Designing an antibody against a Campylobacter colicin immunity protein

A tyrosine sits on a helix at the centre of this site, with aromatic residues to one side and acidic ones to the other. It belongs to the target, a colicin immunity domain-containing protein from Campylobacter.

Target sequence: MMILLNTINGSSFVIYNNFLTLMKDFANDKIDASTYQTQFFKLLHKNDGFFNNYYDVMQSLFYDVEEYCPIKELRNAGEIDEIALKNSTINTLNQIKP

Starting antibody Fv: VH: QVQLQQSGAELVRPGASVTLSCKASGYGFTIYFRHWVKQTPVHGLEWIGTILPEIGGGAYNQKFKGKAILTAGKSSSTAYMELRSLTSEDSAVYYCTGRHNGLTYWGQGTLVTVSA VL: DVVMTQTPLSLPVSLGDQASISCRSSQSLENSGFIYRFHWYLQKPGQSPNLLIYKVSKRASGVPDRFSGSGSGTDFTLKISRVEAEDLGVYFCSQEAFTPKTFGGGTKLEIK

In silico complex, binder last:
């Protein structure tokens, strides 16, 4: 996967083209859970084929990403914290065979 | 509130095909995946397959591969299921389901009756 | 496929009784990841199934606290501390940890 860097008015942000790299970066603490969640949904709309190749595990991960809520006081009973989301992401990476 | 609105009951002949629809609507919610479930007295609830309308890809229970074809409408809010080569074994109630924040929502069901 | 076995198939009760429904999976659901993907649904007569308990023990919105879920591995239990008339219907367990998603055969909670 290629990571494209865009600069806007002296700031830059990471754009992901590949689910695998996005998941690995979150698992390795290179990005926070809020960034992970945002970029995950953006990648879904690009339809790069990865999701369809690993549909079952990616669907499960998708639901966990959707259920992440960063603020404990606002978190509904079914929503999850960053630790749970990271563990789910790592588990998904372990199920994906090269 | 999230609603999954399914198309109306179908009375069809063996050998024909039928297409069922499921439209997701909701105030402040997005339902991405649509799942289809068959209910009969003999087999209970059986998952047929899942579609993500925004990308058109999906997954099927192998039992229903070739029987059911899942597609999306022009709007990502509507999903379709075609049932092909109908037999009496296909007579059932078919549910559309979706999920948001851990909660599963069910459509009202569509009765399909296959009668010679 | 993961087989979900519910017992009993029929559970006759008097109003106010305690009720307990068992669901056993043919494979441990623990191995499917961090979060248990095991749920309970209630289908009242003439209605669609509705989510009752999700992720083993979490009550869906509007579900009274007389309902509780527990379990791990292969063995899961739904308990109703005091059955009311609105609780009657067919209860289904389900798993989404393995493909295909599978459901239990159902337990009909009915008046004696």
């Amino acid at each position: 996967m290629m990571i494209l860097l865009n600069t806007i008015n002296g700031s830059s942000f990471v754009i992901y083209n590949n689910f695998l790299t996005l998941m690995k970066d979150f698992a390795n603490d290179k990005i926070d859970a809020s960034t992970y969640q945002t970029q995950f949904f953006k990648l879904l709309h690009k339809n790069d084929g990865f999701f369809n190749n690993y549909y079952d595990v990616m669907q499960s991960l998708f639901y966990d990403v959707e259920e992440y809520c960063p603020i404990k006081e606002l978190r509904n009973a079914g929503e999850i914290d960053e630790i749970a989301l990271k563990n789910s992401t790592i588990n998904t990476l372990n199920q994906i065979k090269p | 509130q999230v609603q999954l609105q399914q198309s109306g009951a179908e009375l069809v002949r063996p050998g024909a095909s039928v297409t069922l629809s499921c439209k997701a609507s909701g105030y402040g919610f997005t339902i991405y995946f649509r799942h289809w479930v068959k209910q009969t007295p003999v087999h209970g609830l059986e998952w047929i397959g899942t579609i993500l309308p925004e990308i058109g890809g999906g997954a099927y229970n192998q039992k229903f591969k070739g029987k059911a074809i899942l597609t999306a409408g022009k709007s990502s809010s509507t999903a379709y299921m075609e049932l092909r080569s109908l037999t009496s074994e296909d007579s059932a109630v078919y549910y559309c389901t979706g999920r948001h924040n851990g909660l599963t929502y069910w459509g009202q069901g569509t009765l399909v009756t296959v009668s010679a | 496929d993961v087989v979900m076995t519910q017992t009993p198939l029929s559970l006759p009760v008097s109003l106010g009784d305690q009720a307990s429904i068992s669901c056993r999976s043919s494979q441990s659901l623990e191995n499917s990841g961090f979060i248990y993907r095991f749920h309970w649904y209630l289908q009242k007569p003439g209605q669609s199934p509705n989510l009752l308990i999700y992720k083993v023990s979490k009550r869906a919105s509007g579900v009274p606290d007389r309902f509780s879920g527990s379990g791990s591995g292969t063995d899961f239990t739904l308990k109703i501390s005091r059955v009311e008339a609105e609780d009657l219907g067919v209860y289904f367990c389900s798993q989404e940890a393995f493909t295909p998603k599978t459901f239990g055969g159902g337990t009909k909670l009915e008046i004696k």

Numbering runs sequentially along each chain, not by an antibody scheme. All structures and binding effects here come from computation, not from experiment. The starting antibody is the first working design.

1. What happens on changing light-chain serine 32 to glutamine, phenylalanine 34 to glutamine and arginine 37 to histidine? The serine grazes target Asn91, the phenylalanine rests on Ala84, and the arginine meets Ser60 and pairs with Asp64. The variant is predicted to bind more weakly. It finds no reliable pose, so the lost salt bridge is only a possible cause.

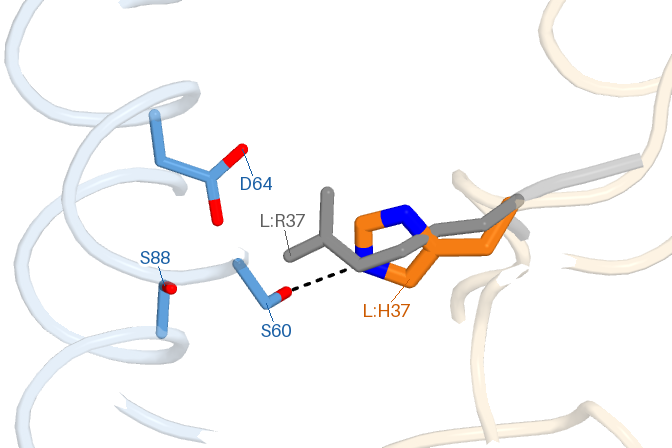
Light-chain arginine 37 (gray) to histidine (orange), with target Ser60, Asp64 and Ser88 in blue. Throughout, dashed lines are the polar contacts of just the one model drawn; the discussion ignores those that don't recur across predictions.

2. What about heavy-chain tyrosine 32 to methionine and histidine 35 to tryptophan, with light-chain threonine 99 to arginine? The tyrosine lies against target Phe62, while the histidine and threonine hydrogen-bond to Tyr63 and Asp56, respectively. Predicted binding is far weaker, and the new contacts are uncertain. Tryptophan and arginine may be too bulky here.

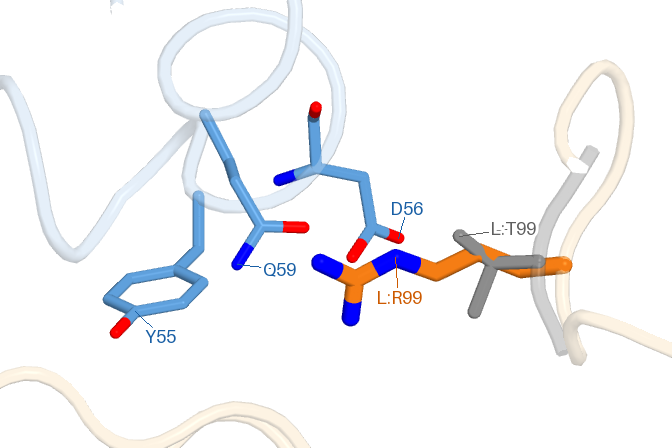
Light-chain threonine 99 to arginine, overlaid on the earlier pose, near target Tyr55, Asp56 and Gln59.

3. How does the interface respond to heavy-chain arginine 99 to leucine, with light-chain lysine 55 to methionine and lysine 101 to glutamine? The first two pair with target Glu67 and touch Tyr63 and Gly78, respectively; the third brushes Gln59. This variant is expected to bind far more weakly. No dependable pose emerges, plausibly because the acidic patch loses its positive partners.

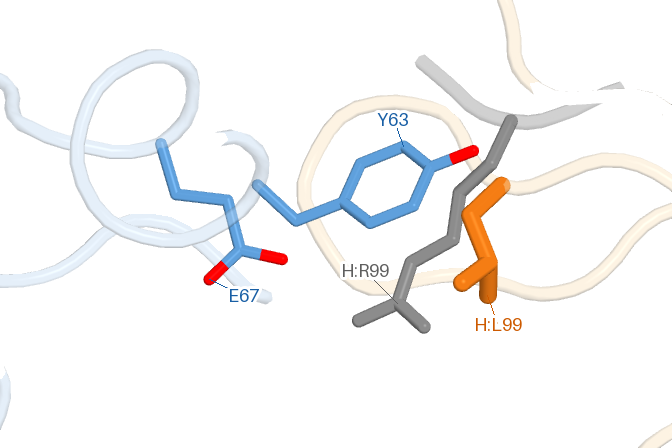
Heavy-chain arginine 99 to leucine, beside target Tyr63 and Glu67.

4. What follows from heavy-chain tyrosine 32 to lysine and glycine 57 to tyrosine, with light-chain arginine 37 to glutamine? The original residues respectively contact target Phe62, skim Asn52 and Tyr55, and pair with Asp64. Binding is computed to weaken. The placement is unresolved, though removing the arginine's charge is again a suspect.

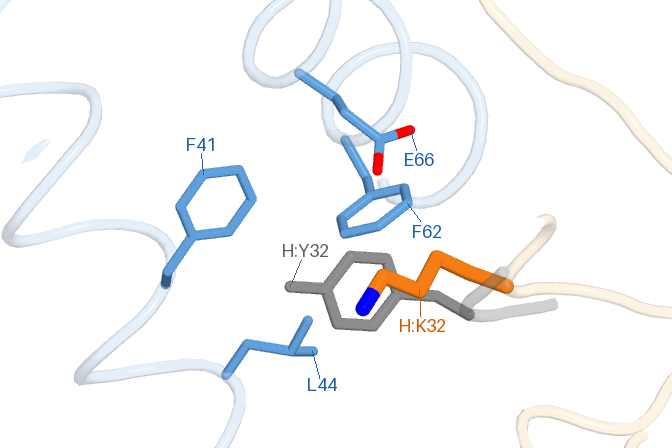
Heavy-chain tyrosine 32 to lysine, among target Phe41, Leu44, Phe62 and Glu66.

5. What of heavy-chain glycine 57 to lysine and glycine 102 to glutamine, with light-chain isoleucine 35 to threonine? The first glycine skims target Asn52 and Tyr55, the second's backbone hydrogen-bonds to Glu67, and the isoleucine meets Ile80. Predicted binding is about the same, so the working design stays. Lysine reaches target Asn52 and glutamine hydrogen-bonds to the Gly78 backbone, but threonine loses Ile80. Gains and losses may cancel.

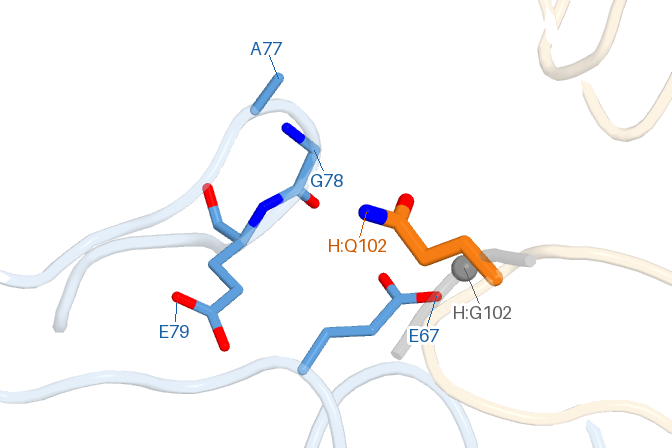
Heavy-chain glycine 102 to glutamine, near target Glu67, Ala77, Gly78 and Glu79.

6. Where do heavy-chain arginine 99 to tryptophan and light-chain threonine 99 to valine and lysine 101 to isoleucine lead? The arginine engages target Tyr63 and Glu67, the threonine hydrogen-bonds to Asp56, and the lysine grazes Gln59. The result is predicted to bind far more weakly. It has no convincing pose, perhaps because greasy side chains leave the target's carboxylates unsatisfied.

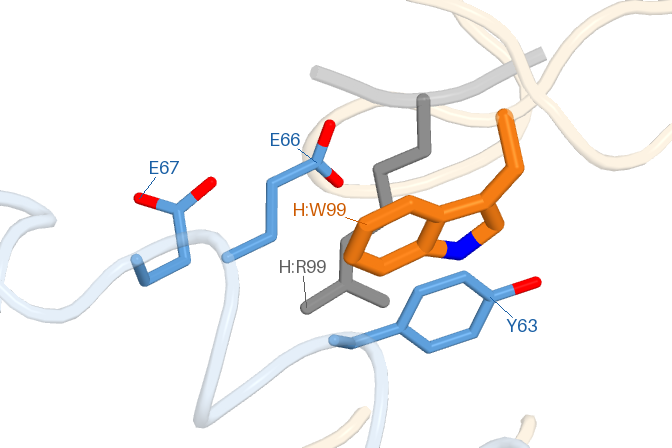
Heavy-chain arginine 99 to tryptophan, with target Tyr63, Glu66 and Glu67.

7. What comes of heavy-chain histidine 35 to tyrosine and isoleucine 55 to serine, with light-chain lysine 58 to asparagine? The histidine hydrogen-bonds to target Tyr63, the isoleucine leans on Asn47, and the lysine just reaches Ala77. This variant is predicted to bind more tightly and becomes the working design. Serine makes a backbone hydrogen bond to target Asn47, and asparagine rests on Ala77 and bonds to the Gly78 backbone; the new tyrosine has no lasting contact. Small polar residues may suit these target loops, though no substitution is tested alone.

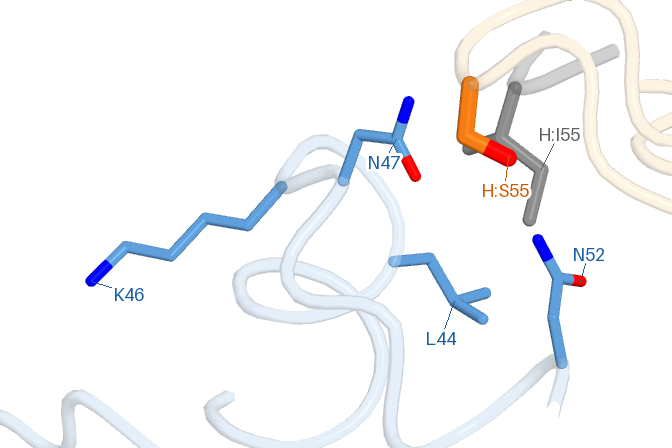
Heavy-chain isoleucine 55 to serine, near target Leu44, Lys46, Asn47 and Asn52.

8. How do light-chain serine 32 to phenylalanine, glutamate 96 to threonine and alanine 97 to leucine fare? The serine brushes target Asn91, the glutamate lies against Tyr63, and the alanine has no regular partner. Modelled binding becomes far weaker. No pose is trustworthy; the adjacent substitutions might distort the light-chain loop facing target Tyr63.

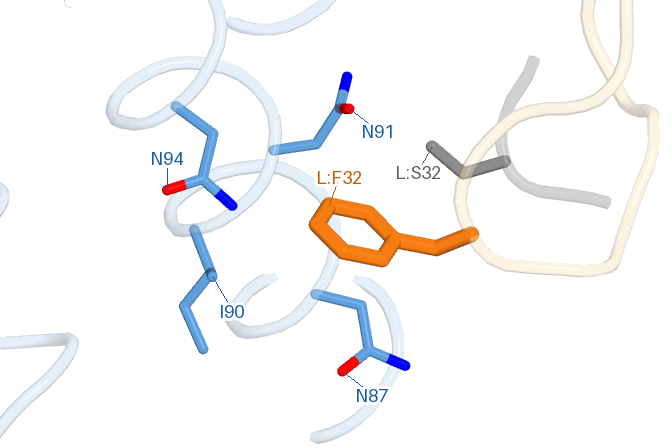
Light-chain serine 32 to phenylalanine, beside target Asn87, Ile90, Asn91 and Asn94.

9. What if light-chain serine 32 to phenylalanine comes instead with light-chain glycine 33 to asparagine and heavy-chain histidine 100 to glutamine? The serine grazes target Asn91, the glycine holds no contact, and the histidine hydrogen-bonds to Glu66. Tighter binding is predicted, and all three enter the working design. Phenylalanine spreads over target Asn87, Ser88 and Asn91, asparagine hydrogen-bonds to Ser88 and the Ala84 backbone, and glutamine only skims Glu66. Fuller coverage of the helix carrying Ser88 may explain the gain, and the previous loss probably involves phenylalanine's companions.

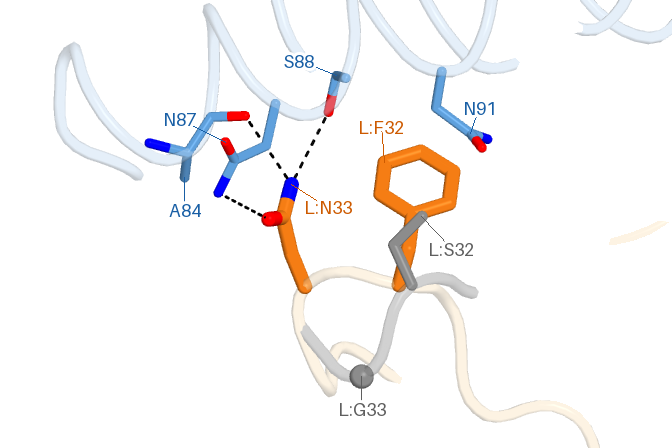
Light-chain serine 32 to phenylalanine and glycine 33 to asparagine, with target Ala84, Asn87, Ser88 and Asn91.

10. What is the effect of heavy-chain leucine 52 to lysine and glycine 58 to threonine, with light-chain isoleucine 35 to leucine? The old residues respectively touch target Leu44, make a backbone hydrogen bond to Asn52, and brush Ile80. The variant is expected to bind far more weakly. Its contacts are unclear, but a charge beside the hydrophobic patch could be costly.

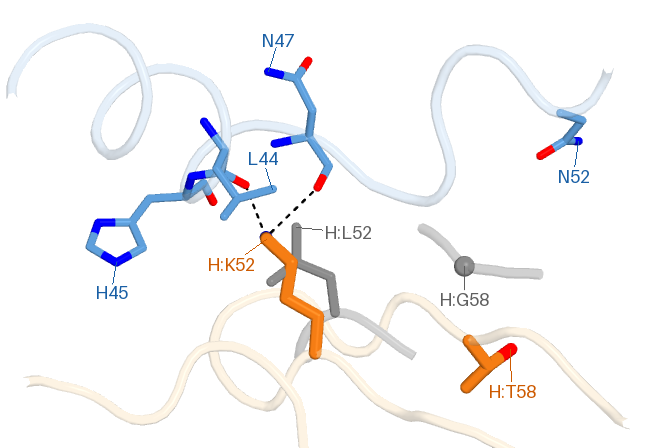
Heavy-chain leucine 52 to lysine and glycine 58 to threonine, near target Leu44, His45, Asn47 and Asn52.

11. And heavy-chain tyrosine 35 to methionine, with light-chain asparagine 33 to aspartate and lysine 55 to arginine? The tyrosine now hydrogen-bonds to target Gln59, the asparagine holds Ala84 and Ser88, and the lysine engages Glu67 and Gly78. The prediction is weaker binding. Arginine keeps the lysine's contacts, but methionine loses touch, and aspartate gives up the hydrogen bonds and sits near target Asp64. Lost bonds and charge repulsion are likely contributors.

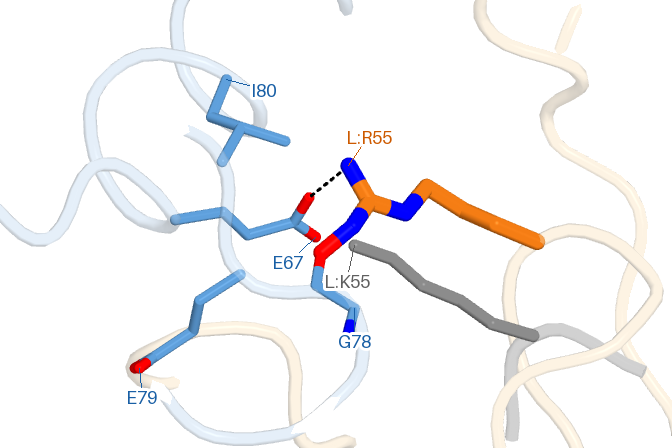
Light-chain lysine 55 to arginine, beside target Glu67, Gly78, Glu79 and Ile80.

12. What does light-chain asparagine 33 to tryptophan do alone? The asparagine hydrogen-bonds to target Ser88 and the Ala84 backbone. With this one substitution, the antibody is predicted to bind far more weakly. It lacks a settled pose; the large ring presumably crowds the helix and cannot reproduce the amide's bonds.

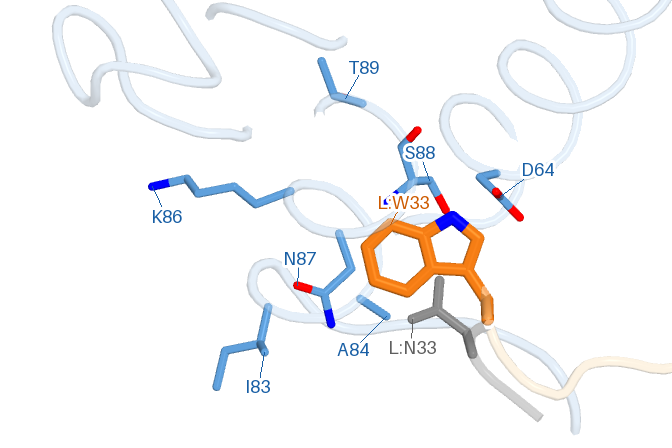
Light-chain asparagine 33 to tryptophan, overlaid on the earlier pose, near target Asp64, Ala84, Asn87 and Ser88.

13. How about heavy-chain glutamine 100 to asparagine, with light-chain lysine 55 to arginine and threonine 99 to lysine? The glutamine skims target Glu66, the lysine holds Glu67 and Gly78, and the threonine nestles against Tyr55 and hydrogen-bonds to Asp56. Computed binding is far weaker, with no reliable placement. Suspicion falls on losing the threonine, since each variant replacing it fares this badly, though always with other substitutions.

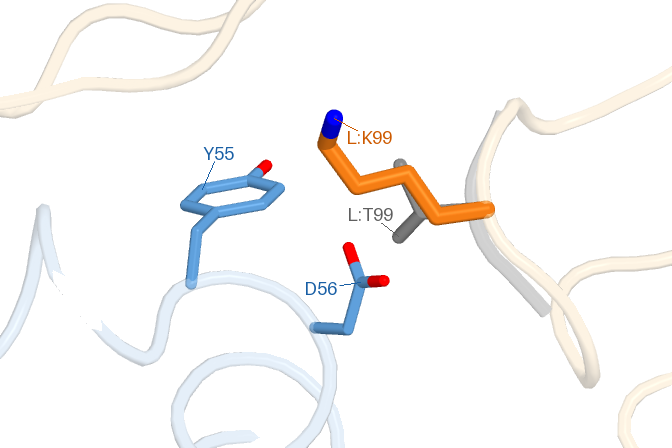
Light-chain threonine 99 to lysine, overlaid on the earlier pose, beside target Tyr55 and Asp56.

14. What results from heavy-chain leucine 52 to methionine, with light-chain phenylalanine 32 to tyrosine and arginine 37 to isoleucine? The leucine touches target Leu44, the phenylalanine covers Asn87, Ser88 and Asn91, and the arginine lies on Tyr63 while pairing with Asp64 and Glu67. This combination is predicted to bind far more weakly. Methionine meets target Phe51 and tyrosine moves to Val57 and Gln95, suggesting a shifted pose. Isoleucine contacts target Ser60 and Tyr63 but cannot form salt bridges, a likely part of the cost.

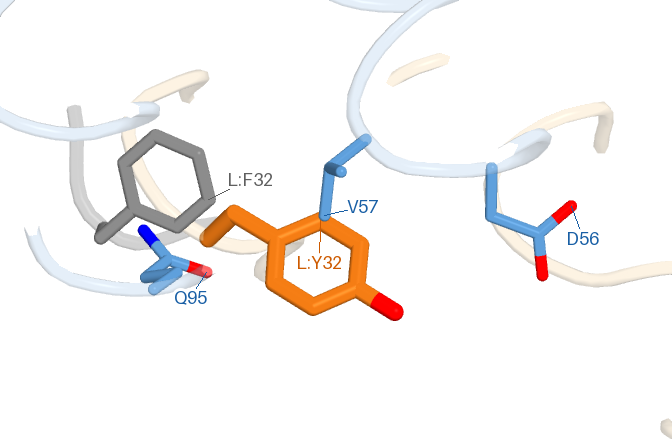
Light-chain phenylalanine 32 to tyrosine, with the old binder overlaid on the new pose, near target Asp56, Val57 and Gln95.

15. What does heavy-chain asparagine 101 to glycine do? The asparagine's backbone hydrogen-bonds to target Glu66. The variant is predicted to bind more tightly and becomes the working design. The backbone bond survives, heavy-chain Tyr32 trades target Leu44 and Phe62 for His45 and Glu66, and heavy-chain Phe33 gains target Phe41. Glycine may let nearby rings settle, though the contacts alone do not establish why it helps.

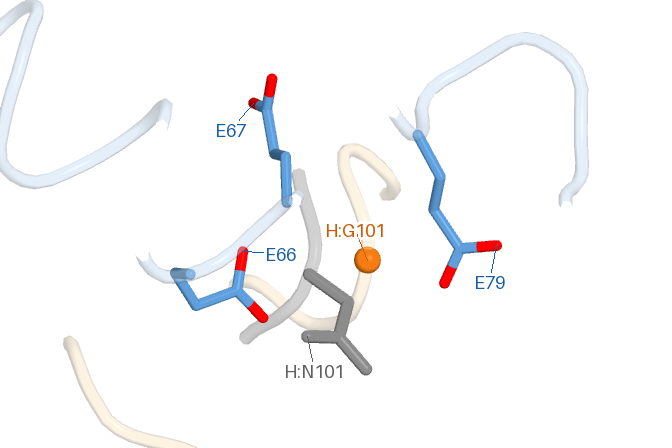
Heavy-chain asparagine 101 to glycine, with target Glu66, Glu67 and Glu79.

The best design combines the substitutions of variants 7, 9 and 15: heavy-chain Tyr35, Ser55, Gln100 and Gly101, and light-chain Phe32, Asn33 and Asn58. It is predicted to bind far more tightly than the start, with moderate confidence in its modelled interface.

Final sequence: VH: QVQLQQSGAELVRPGASVTLSCKASGYGFTIYFRYWVKQTPVHGLEWIGTILPESGGGAYNQKFKGKAILTAGKSSSTAYMELRSLTSEDSAVYYCTGRQGGLTYWGQGTLVTVSA VL: DVVMTQTPLSLPVSLGDQASISCRSSQSLENFNFIYRFHWYLQKPGQSPNLLIYKVSNRASGVPDRFSGSGSGTDFTLKISRVEAEDLGVYFCSQEAFTPKTFGGGTKLEIK

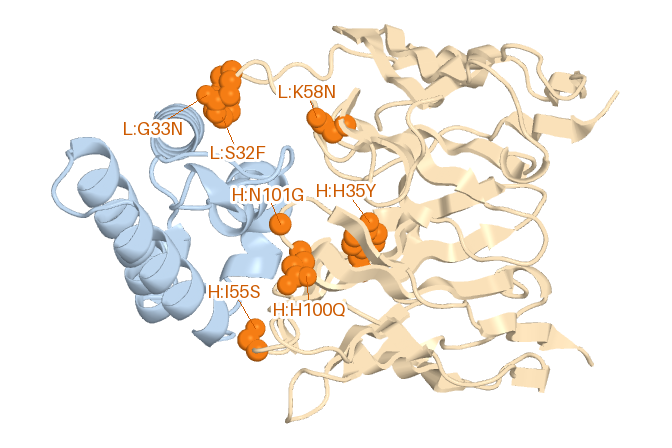
The final complex, with the target pale blue, the binder pale orange and side chains that differ from the start as orange spheres.

What, then, does this target want? The predictions favor positive charge around its Tyr63: heavy-chain Arg99 and light-chain Arg37 and Lys55 together answer target Asp64, Glu66 and Glu67. They favor aromatic or hydrophobic residues at heavy-chain 32, 33 and 52, over the target patch of Phe41, Leu44, Phe51 and Phe62, and a small polar light-chain Thr99 beside target Asp56 and Gln59.

At the edges, they favor light-chain Phe32 and Asn33 along the target helix from Ala84 to Asn91, and compact polar residues at heavy-chain 55 and light-chain 58. Glycine suits heavy-chain 101, where the backbone makes the contact.

They disfavor stripping the central positive charges, putting charge on the hydrophobic patch, long basic residues at light-chain 99, and tryptophan or an acid at light-chain 33. Only the glycine and that tryptophan are tested alone, so the other preferences are inferred from grouped substitutions and modelled contacts.